Reading the interface between a minibinder and a LytTR-type domain

A tyrosine on one of the target's strands is the landmark of this binding site. Around it lie a histidine, a second tyrosine and several small side chains, bordered by arginines and lysines. The target is an HTH LytTR-type domain-containing protein from Lachnospiraceae, and the binder is a 94-residue helical miniprotein. All structures and outcomes described here are model predictions, and none comes from an experiment.

Target sequence: MRRNRQLFINTRNRGITIDADKILYIESVSRKVKIHTMQEIVEAYAALGELERQLGGSFYRCHRGYLVNMAHIREYKSDCITLTGGDTVYLTKKKYGEFVNTYMWYLQNGGAFSV

Starting binder sequence: GMSLRELVRRFAEEIGGGNPKENFYRFFKKYYDYFKKNPKALYLLKMFYFRRVRRPFPEELWSDMPQPDEENDELFDEVYDLMDEAEELRRELQ

In silico complex, binder last:
């Protein structure tokens, strides 16, 4: 049985625990990250690279400024990825082939590693 | 010619209220020759448009221009700093 990953974020005035499977995507803005979840957007001082390493698995770095959760992709095009809810993230032309291969592998493995 | 920082200042002054798509198109057309000769400026426009409009800047408008290396980390950092500067300047001008 696989455990759900949790991300702990300590902001200036609160600590927040976020279930990774509820994160849609994360974007860089003004030296912070905006963590877009199903319920809310959480701003934090963090680096996307560190969050990518911490979250792993279903998260794909489609652009230096965007980290997408493949569990919540609705569709993709050669230049962007659309999440459930309609938001889009930027996808570079150079990364398109790698993304498609990664996403197909993700889908082939059931999207999650549970029995 | 015009520096990239001067372009950012003009960006902040000229892209105000109203329809963001139309504002970006007008700005792009006004400085078309500059973008054609300056891939870093084009990258700035494309990313700023995406941040504001949440859609890619239409490829047919820029596909014949020299392309920026969007995989370059230093270029990314510079462009994102300039986007932040443009937003700060817009706020100060209001």
């Amino acid at each position: 049985m696989r455990r759900n990953r949790q991300l702990f974020i300590n902001t200036r005035n609160r600590g927040i625990t976020i279930d990774a499977d509820k994160i849609l995507y994360i974007e860089s803005v003004s030296r912070k990250v905006k963590i877009h979840t199903m319920q809310e957007i959480v701003e934090a001082y963090a680096a996307l690279g560190e969050l990518e390493r911490q979250l792993g698995g279903s998260f794909y770095r489609c652009h230096r400024g965007y980290l997408v959760n493949m569990a919540h992709i609705r569709e993709y095009k050669s230049d962007c990825i659309t999440l459930t809810g309609g938001d889009t993230v930027y996808l570079t032309k150079k990364k398109y082939g790698e993304f498609v291969n990664t996403y197909m592998w993700y889908l082939q493995n059931g999207g999650a590693f549970s029995v | 010619g015009m520096s990239l920082r001067e372009l950012v200042r003009r960006f902040a002054e000229e892209i105000g209220g109203g329809n963001p798509k139309e504002n970006f198109y007008r700005f792009f057309k006004k400085y078309y020759d500059y973008f054609k000769k300056n891939p870093k400026a084009l990258y700035l426009l494309k990313m700023f448009y995406f941040r504001r409009v949440r859609r890619p800047f239409p490829e047919e408008l820029w596909s014949d221009m020299p392309q920026p290396d969007e995989e370059n980390d230093e270029l990314f950092d510079e462009v994102y700093d300039l986007m932040d500067e443009a937003e700060e300047l817009r706020r100060e001008l209001q």

The landmark tyrosine is target Y90. From the binder's third helix, M47 rests against it and H63, F50 lies across Y66, T88, V89 and Y90, and Y43 hydrogen-bonds to H63. In the long loop that follows, binder R54 pairs with target E27, and binder E70 hydrogen-bonds to Y90. The fourth helix brings the aromatic rings of F76 and Y80 against target H63, while its aspartates face target R64, R31 and S30. Each design below is compared with the parent sequence, meaning the best one up to that point. Mutations are always in the binder.

The first design combines F48→Y in the third helix with Q67→E in the loop, and it is expected to enhance affinity. Position 48 has no stable contact with the target in either form. Q67 has none either, but the glutamate forms a salt bridge with target K93. That charge pair is a plausible source of the gain, although the mutations are not tested separately. Both enter the parent sequence.

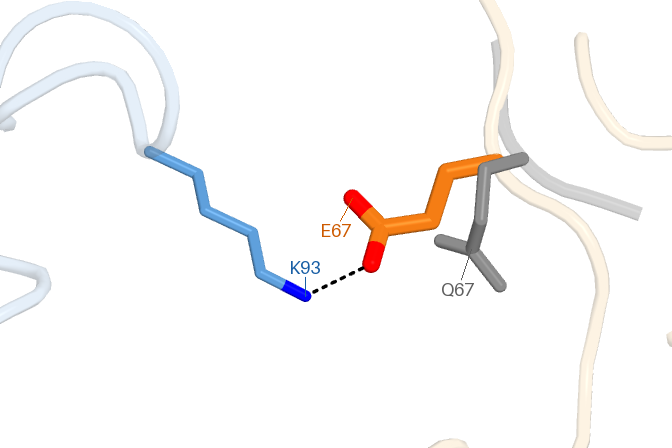
Q67→E beside target K93, with the old side chain in gray, the new one in orange and target residues in blue. Each close-up shows one of several predicted models, with close polar atoms joined by dashes; the text goes by what most predictions agree on, which may be fewer bonds.

D77→R, in the fourth helix, is favored by the calculation. D77 pairs with target R64 in the starting design, but in the current parent it has no lasting contact, and the arginine makes none here. Elsewhere, binder E70 and E71 settle against target Y90 and K95, while binder D69 loses a salt bridge to K94. Any benefit therefore seems indirect. R77 is carried forward.

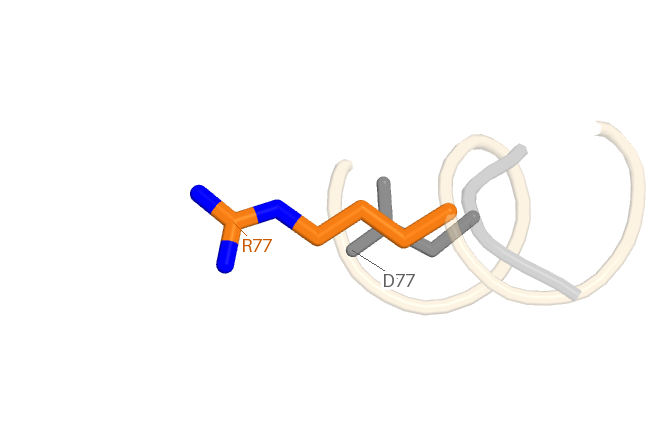
D77→R, with no target residue near enough to be drawn.

With R55→K in the loop, predicted affinity is essentially unchanged. The arginine only grazes target T88, and the lysine makes no regular contact. Exchanging one positive side chain for another appears to matter little at this peripheral position. The parent sequence keeps R55.

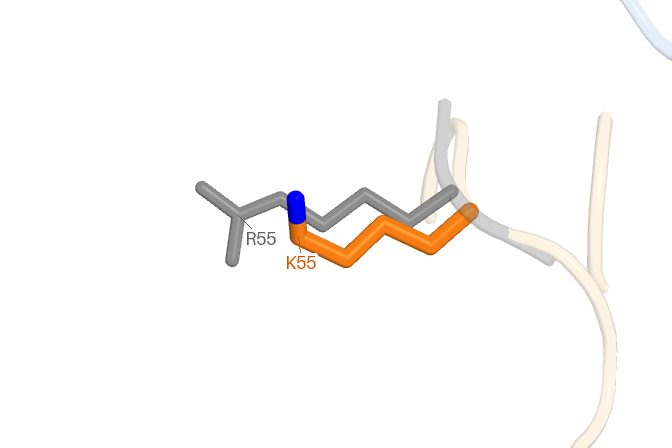
R55→K, with no target residue within drawing range.

D84→E, in the fourth helix, is expected to reduce affinity sharply. The aspartate sits against target S30 and hydrogen-bonds to it, whereas the mutant cannot be placed on the target with confidence. Glutamate keeps the charge and adds one methylene group, which suggests that this contact depends on reach: a longer side chain may overshoot the serine. D84 stays.

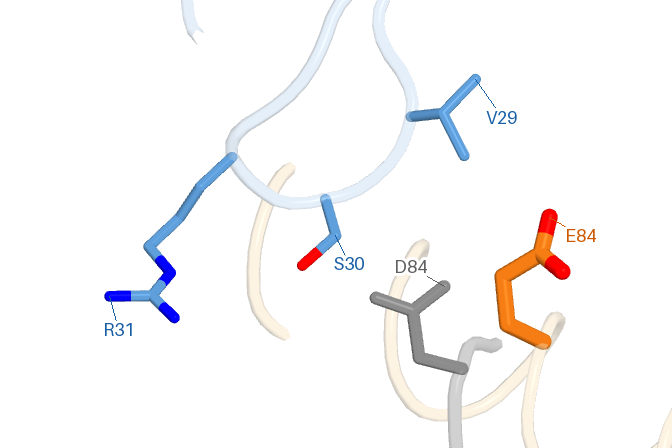
D84→E next to target V29, S30 and R31.

The calculation strongly disfavors K46→M in the third helix. The lysine brushes target Y90, and with methionine there is no reliable model of the complex. Methionine is similarly long but has no charged, hydrogen-bonding tip. That tip may be what matters, though so light a contact does not explain so large a loss. The mutation is dropped.

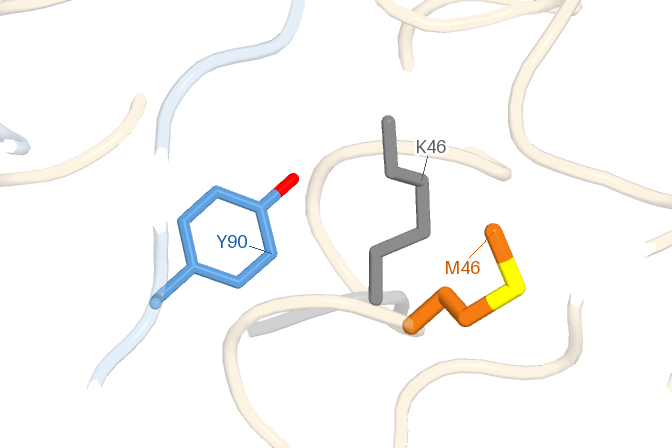
K46→M near target Y90, with the variant overlaid on the parent's pose.

For D73→N, in the fourth helix, predicted affinity is much lower. D73 forms a salt bridge with target R64, and the asparagine design yields no trustworthy bound arrangement. Asparagine has nearly the same size and shape as aspartate but is neutral, so the likely lesson is that R64 needs an opposite charge. The parent sequence is unchanged.

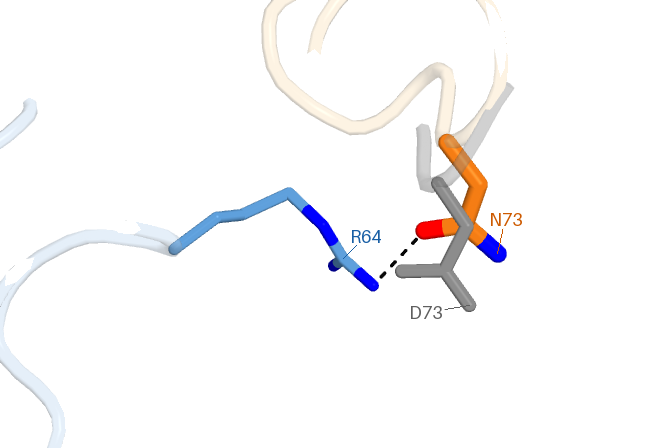
D73→N facing target R64.

R51→L, in the third helix, is also strongly disfavored by the calculation. The arginine makes only glancing contact with target S28, V29 and S30, yet with leucine the model is unsure how the binder sits. A branched hydrocarbon may suit this partly polar edge less well than a long, flexible, charged side chain. R51 is retained.

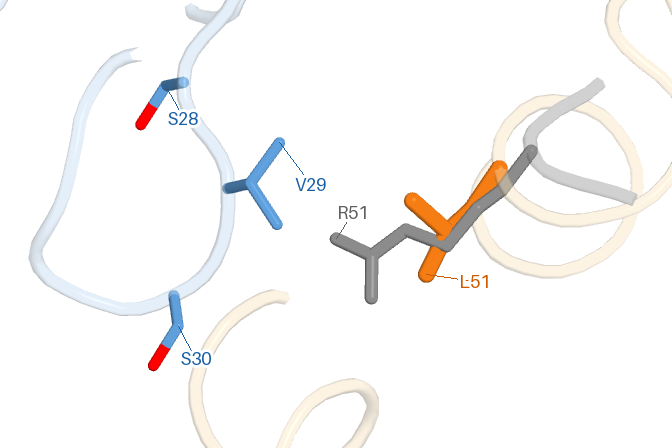
R51→L beside target S28, V29 and S30.

F50→H, in the same helix, is expected to reduce affinity greatly. Phenylalanine covers target Y66, T88, V89 and Y90. Histidine still touches Y90 and hydrogen-bonds to T88, but no longer packs against Y66 or V89. The surroundings shift too: binder Y43 and K46 lean onto Y90 and R54 bonds to target Y25, while the binder's P56, E59 and E70 lose interactions with target D79, K93 and Y90, respectively. New hydrogen bonds apparently cannot replace a well-fitted nonpolar ring, and F50 stays.

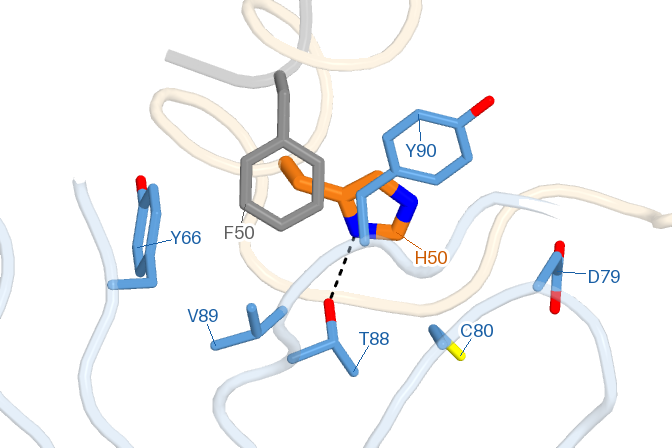
F50→H among target Y66, D79, C80, T88, V89 and Y90.

The next design pairs D73→M with D81→E, both in the fourth helix, and its predicted affinity is far lower. In the parent, these aspartates form salt bridges with target R64 and R31, respectively. The double mutant has no dependable pose. One mutation removes a charge and the other extends one outward, and this design alone cannot divide the loss between them. Neither is kept.

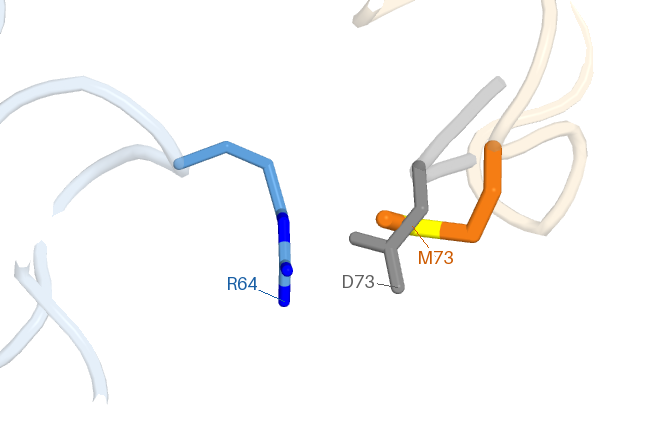
D73→M near target R64, with the variant superimposed on the parent's pose.

D73→M by itself is heavily disfavored by the calculation. Methionine lies against target R64, but the salt bridge is gone. Together with the asparagine result, this suggests that neither a similar shape nor nonpolar contact substitutes for the negative charge. It also shows that D73→M is enough to produce a large predicted loss, leaving the effect of D81→E unknown. The parent keeps D73.

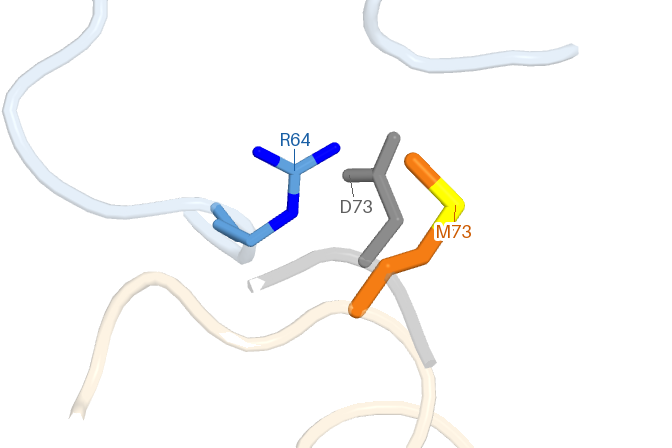
D73→M alongside target R64.

With R51→G, predicted affinity is again much lower. The light contacts with target S28, V29 and S30 have no side chain left to make them, and the complex is not modelled confidently. Glycine can destabilize a helix, but helix-friendly leucine fares badly too, so the shared explanation is more likely the loss of the arginine itself. The contacts do not reveal why it matters so much. R51 remains.

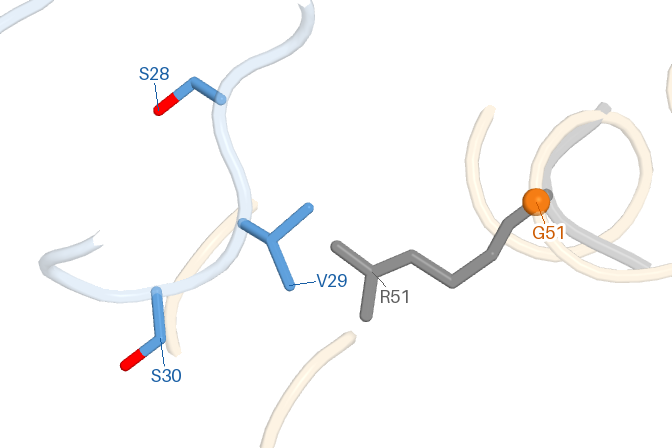
R51→G near target S28, V29 and S30.

E70→K, in the loop, is expected to reduce affinity by a wide margin. The glutamate rests on target Y90 and hydrogen-bonds to it, and the lysine design has no convincing placement. Lysine cannot accept a hydrogen bond at its charged tip, and it brings positive charge toward the target's K93. Either could contribute. The mutation is discarded.

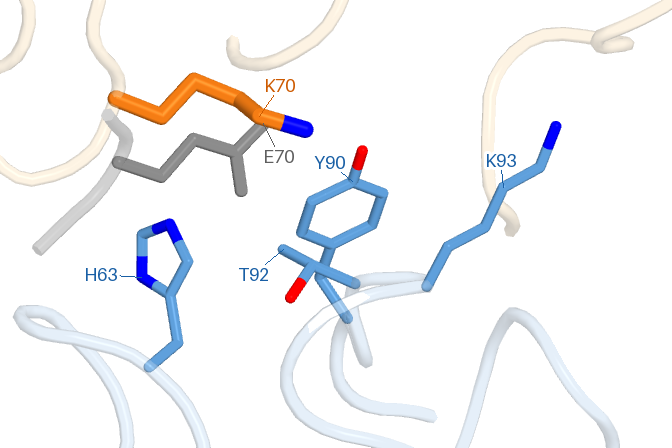
E70→K with target H63, Y90, T92 and K93.

E60→R, another charge reversal in the loop, is expected to enhance affinity. Neither side chain keeps up a contact with the target, so the interface offers no direct explanation. An effect on the loop's own conformation is possible. R60 joins the parent sequence.

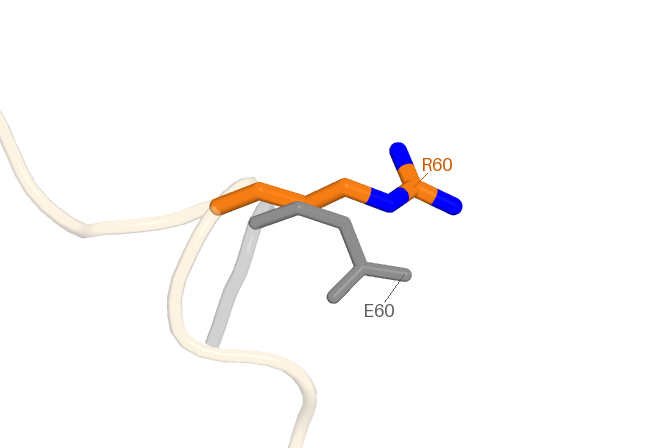
E60→R, with no target residue close enough to appear.

Combining R77→Q and Y80→T in the fourth helix gives much lower predicted affinity. In the current parent, R77 lies against target R31 despite their like charges, and glutamine gives up that contact. Y80 packs against target S28 and H63, whereas the small threonine only skims S30. Binder F50 also loses its contact with T88. Removing the ring is a reasonable suspect, but the two mutations are not separated, and both are set aside.

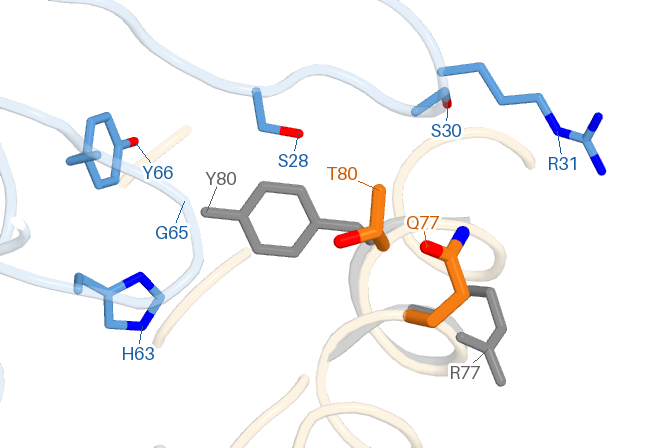
R77→Q and Y80→T near target S28, S30, R31, H63, G65 and Y66.

K46→L together with F50→M, in the third helix, is strongly disfavored by the calculation. The parent's lysine lightly touches target Y90 and its phenylalanine spans Y66, T88, V89 and Y90, but the new design cannot be positioned with any assurance. Both positions have already proved sensitive to single mutations, so losing the charged tip, the flat ring or both could be responsible. The parent sequence stands.

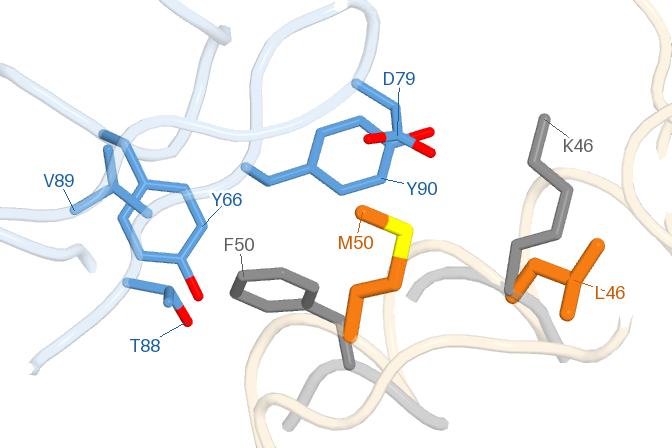
K46→L and F50→M near target Y66, D79, T88, V89 and Y90, with the variant overlaid on the parent's pose.

For F50→W, the calculation gives far lower predicted affinity. Phenylalanine's contacts with target Y66, T88, V89 and Y90 give way to an uncertain pose. Tryptophan is aromatic and largely nonpolar, but considerably bulkier. Taken with histidine and methionine, it suggests that this patch selects for the particular size and shape of a phenyl ring. F50 is kept.

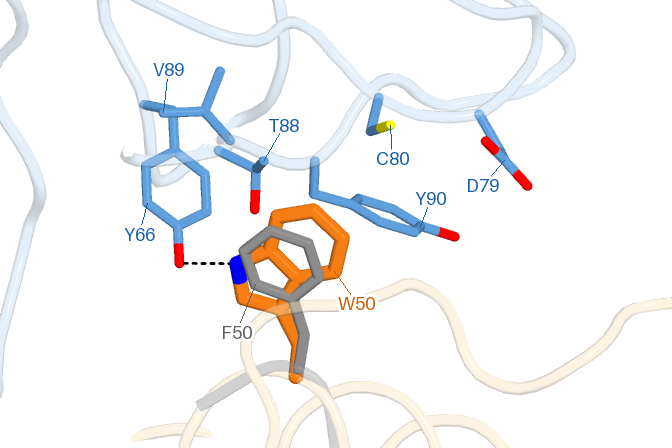
F50→W among target Y66, D79, C80, T88, V89 and Y90.

E59→R, in the loop, is expected to reduce affinity severely. The glutamate forms a salt bridge with target K93, and arginine puts a like charge beside that lysine. Binder K46 gains a hydrogen bond to Y90, but binder Y43 and F76 lose their contacts with H63, and E70 loses its hydrogen bond to Y90. Local repulsion may thus disturb the wider interface. The contrast with neighboring position 60 shows why each charge must be judged by what it faces. E59 stays.

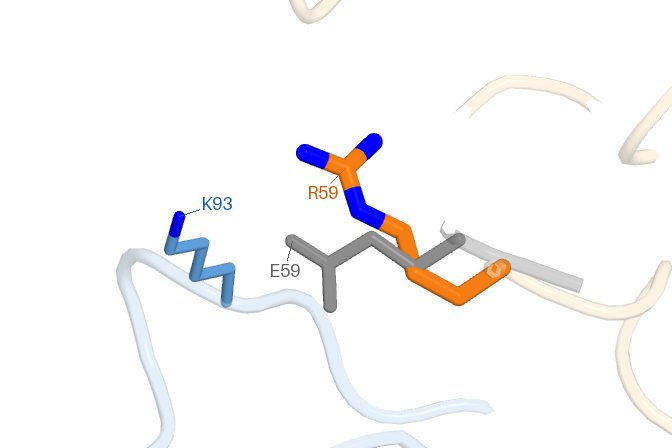
E59→R opposite target K93.

Y80→Q, in the fourth helix, is disfavored by the calculation, though less severely. Tyrosine packs against target S28 and H63. Glutamine hydrogen-bonds to S28, including its backbone, but gives up the contact with H63. As with threonine, the broad ring surface is missing, and polar bonds seem unable to make up for it fully. The parent retains Y80.

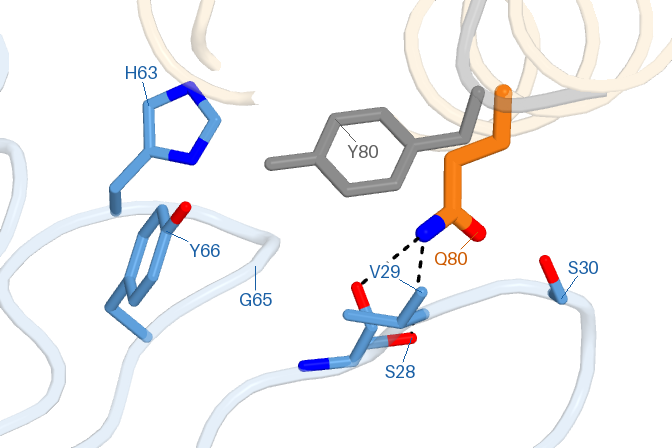
Y80→Q near target S28, V29, S30, H63, G65 and Y66.

With F11→L, in the first helix, predicted affinity is higher. Neither residue has a sustained contact with the target. Leucine might alter how the binder's own helices pack, but the contacts leave the gain unexplained. The mutation is carried forward.

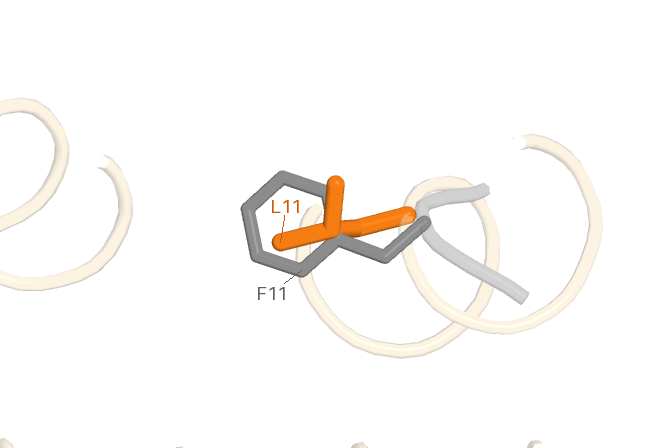
F11→L, with no target residue near enough to be shown.

This design is the best overall. It carries F11→L, F48→Y, E60→R, Q67→E and D77→R, its interface is modelled with confidence, and its predicted affinity is far higher than that of the starting binder.

Final binder sequence: GMSLRELVRRLAEEIGGGNPKENFYRFFKKYYDYFKKNPKALYLLKMYYFRRVRRPFPERLWSDMPEPDEENDELFREVYDLMDEAEELRRELQ

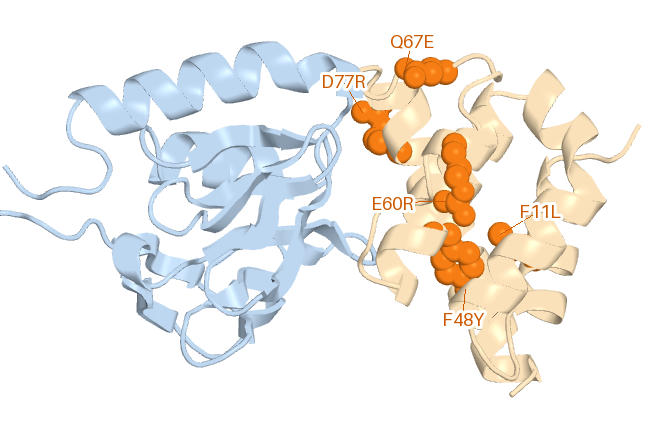
The final complex, with the target in pale blue, the binder in pale orange and the side chains that differ from the start as orange spheres.

The predictions favor a binder with a closely fitted aromatic center. Position 50 does best as phenylalanine over target Y66, T88, V89 and Y90, and position 80 as tyrosine against S28, H63 and G65. Binder Y43, M47 and F76 complete the contacts around H63, R54 pairs with target E27, and P56 rests on D79 and C80, although none of these is tested by mutation.

Around that center, the predictions favor acidic side chains facing the target's basic and hydroxyl groups: D73 at R64, E59 and E67 at K93, E70 at Y90 and T92, and the short D84 at S30. Binder D81 pairs with R31 but is never varied alone. Binder K46, which hydrogen-bonds to Y90 in the final model, and R51 are best left long and positive. The changes to avoid are neutralizing D73, reversing the charge of E59 or E70, lengthening D84, stripping the charged side chains from 46 or 51, and replacing the rings at 50 or 80. The predicted gains come from positions that have little or no contact with the target before mutation, with the established contacts largely left in place.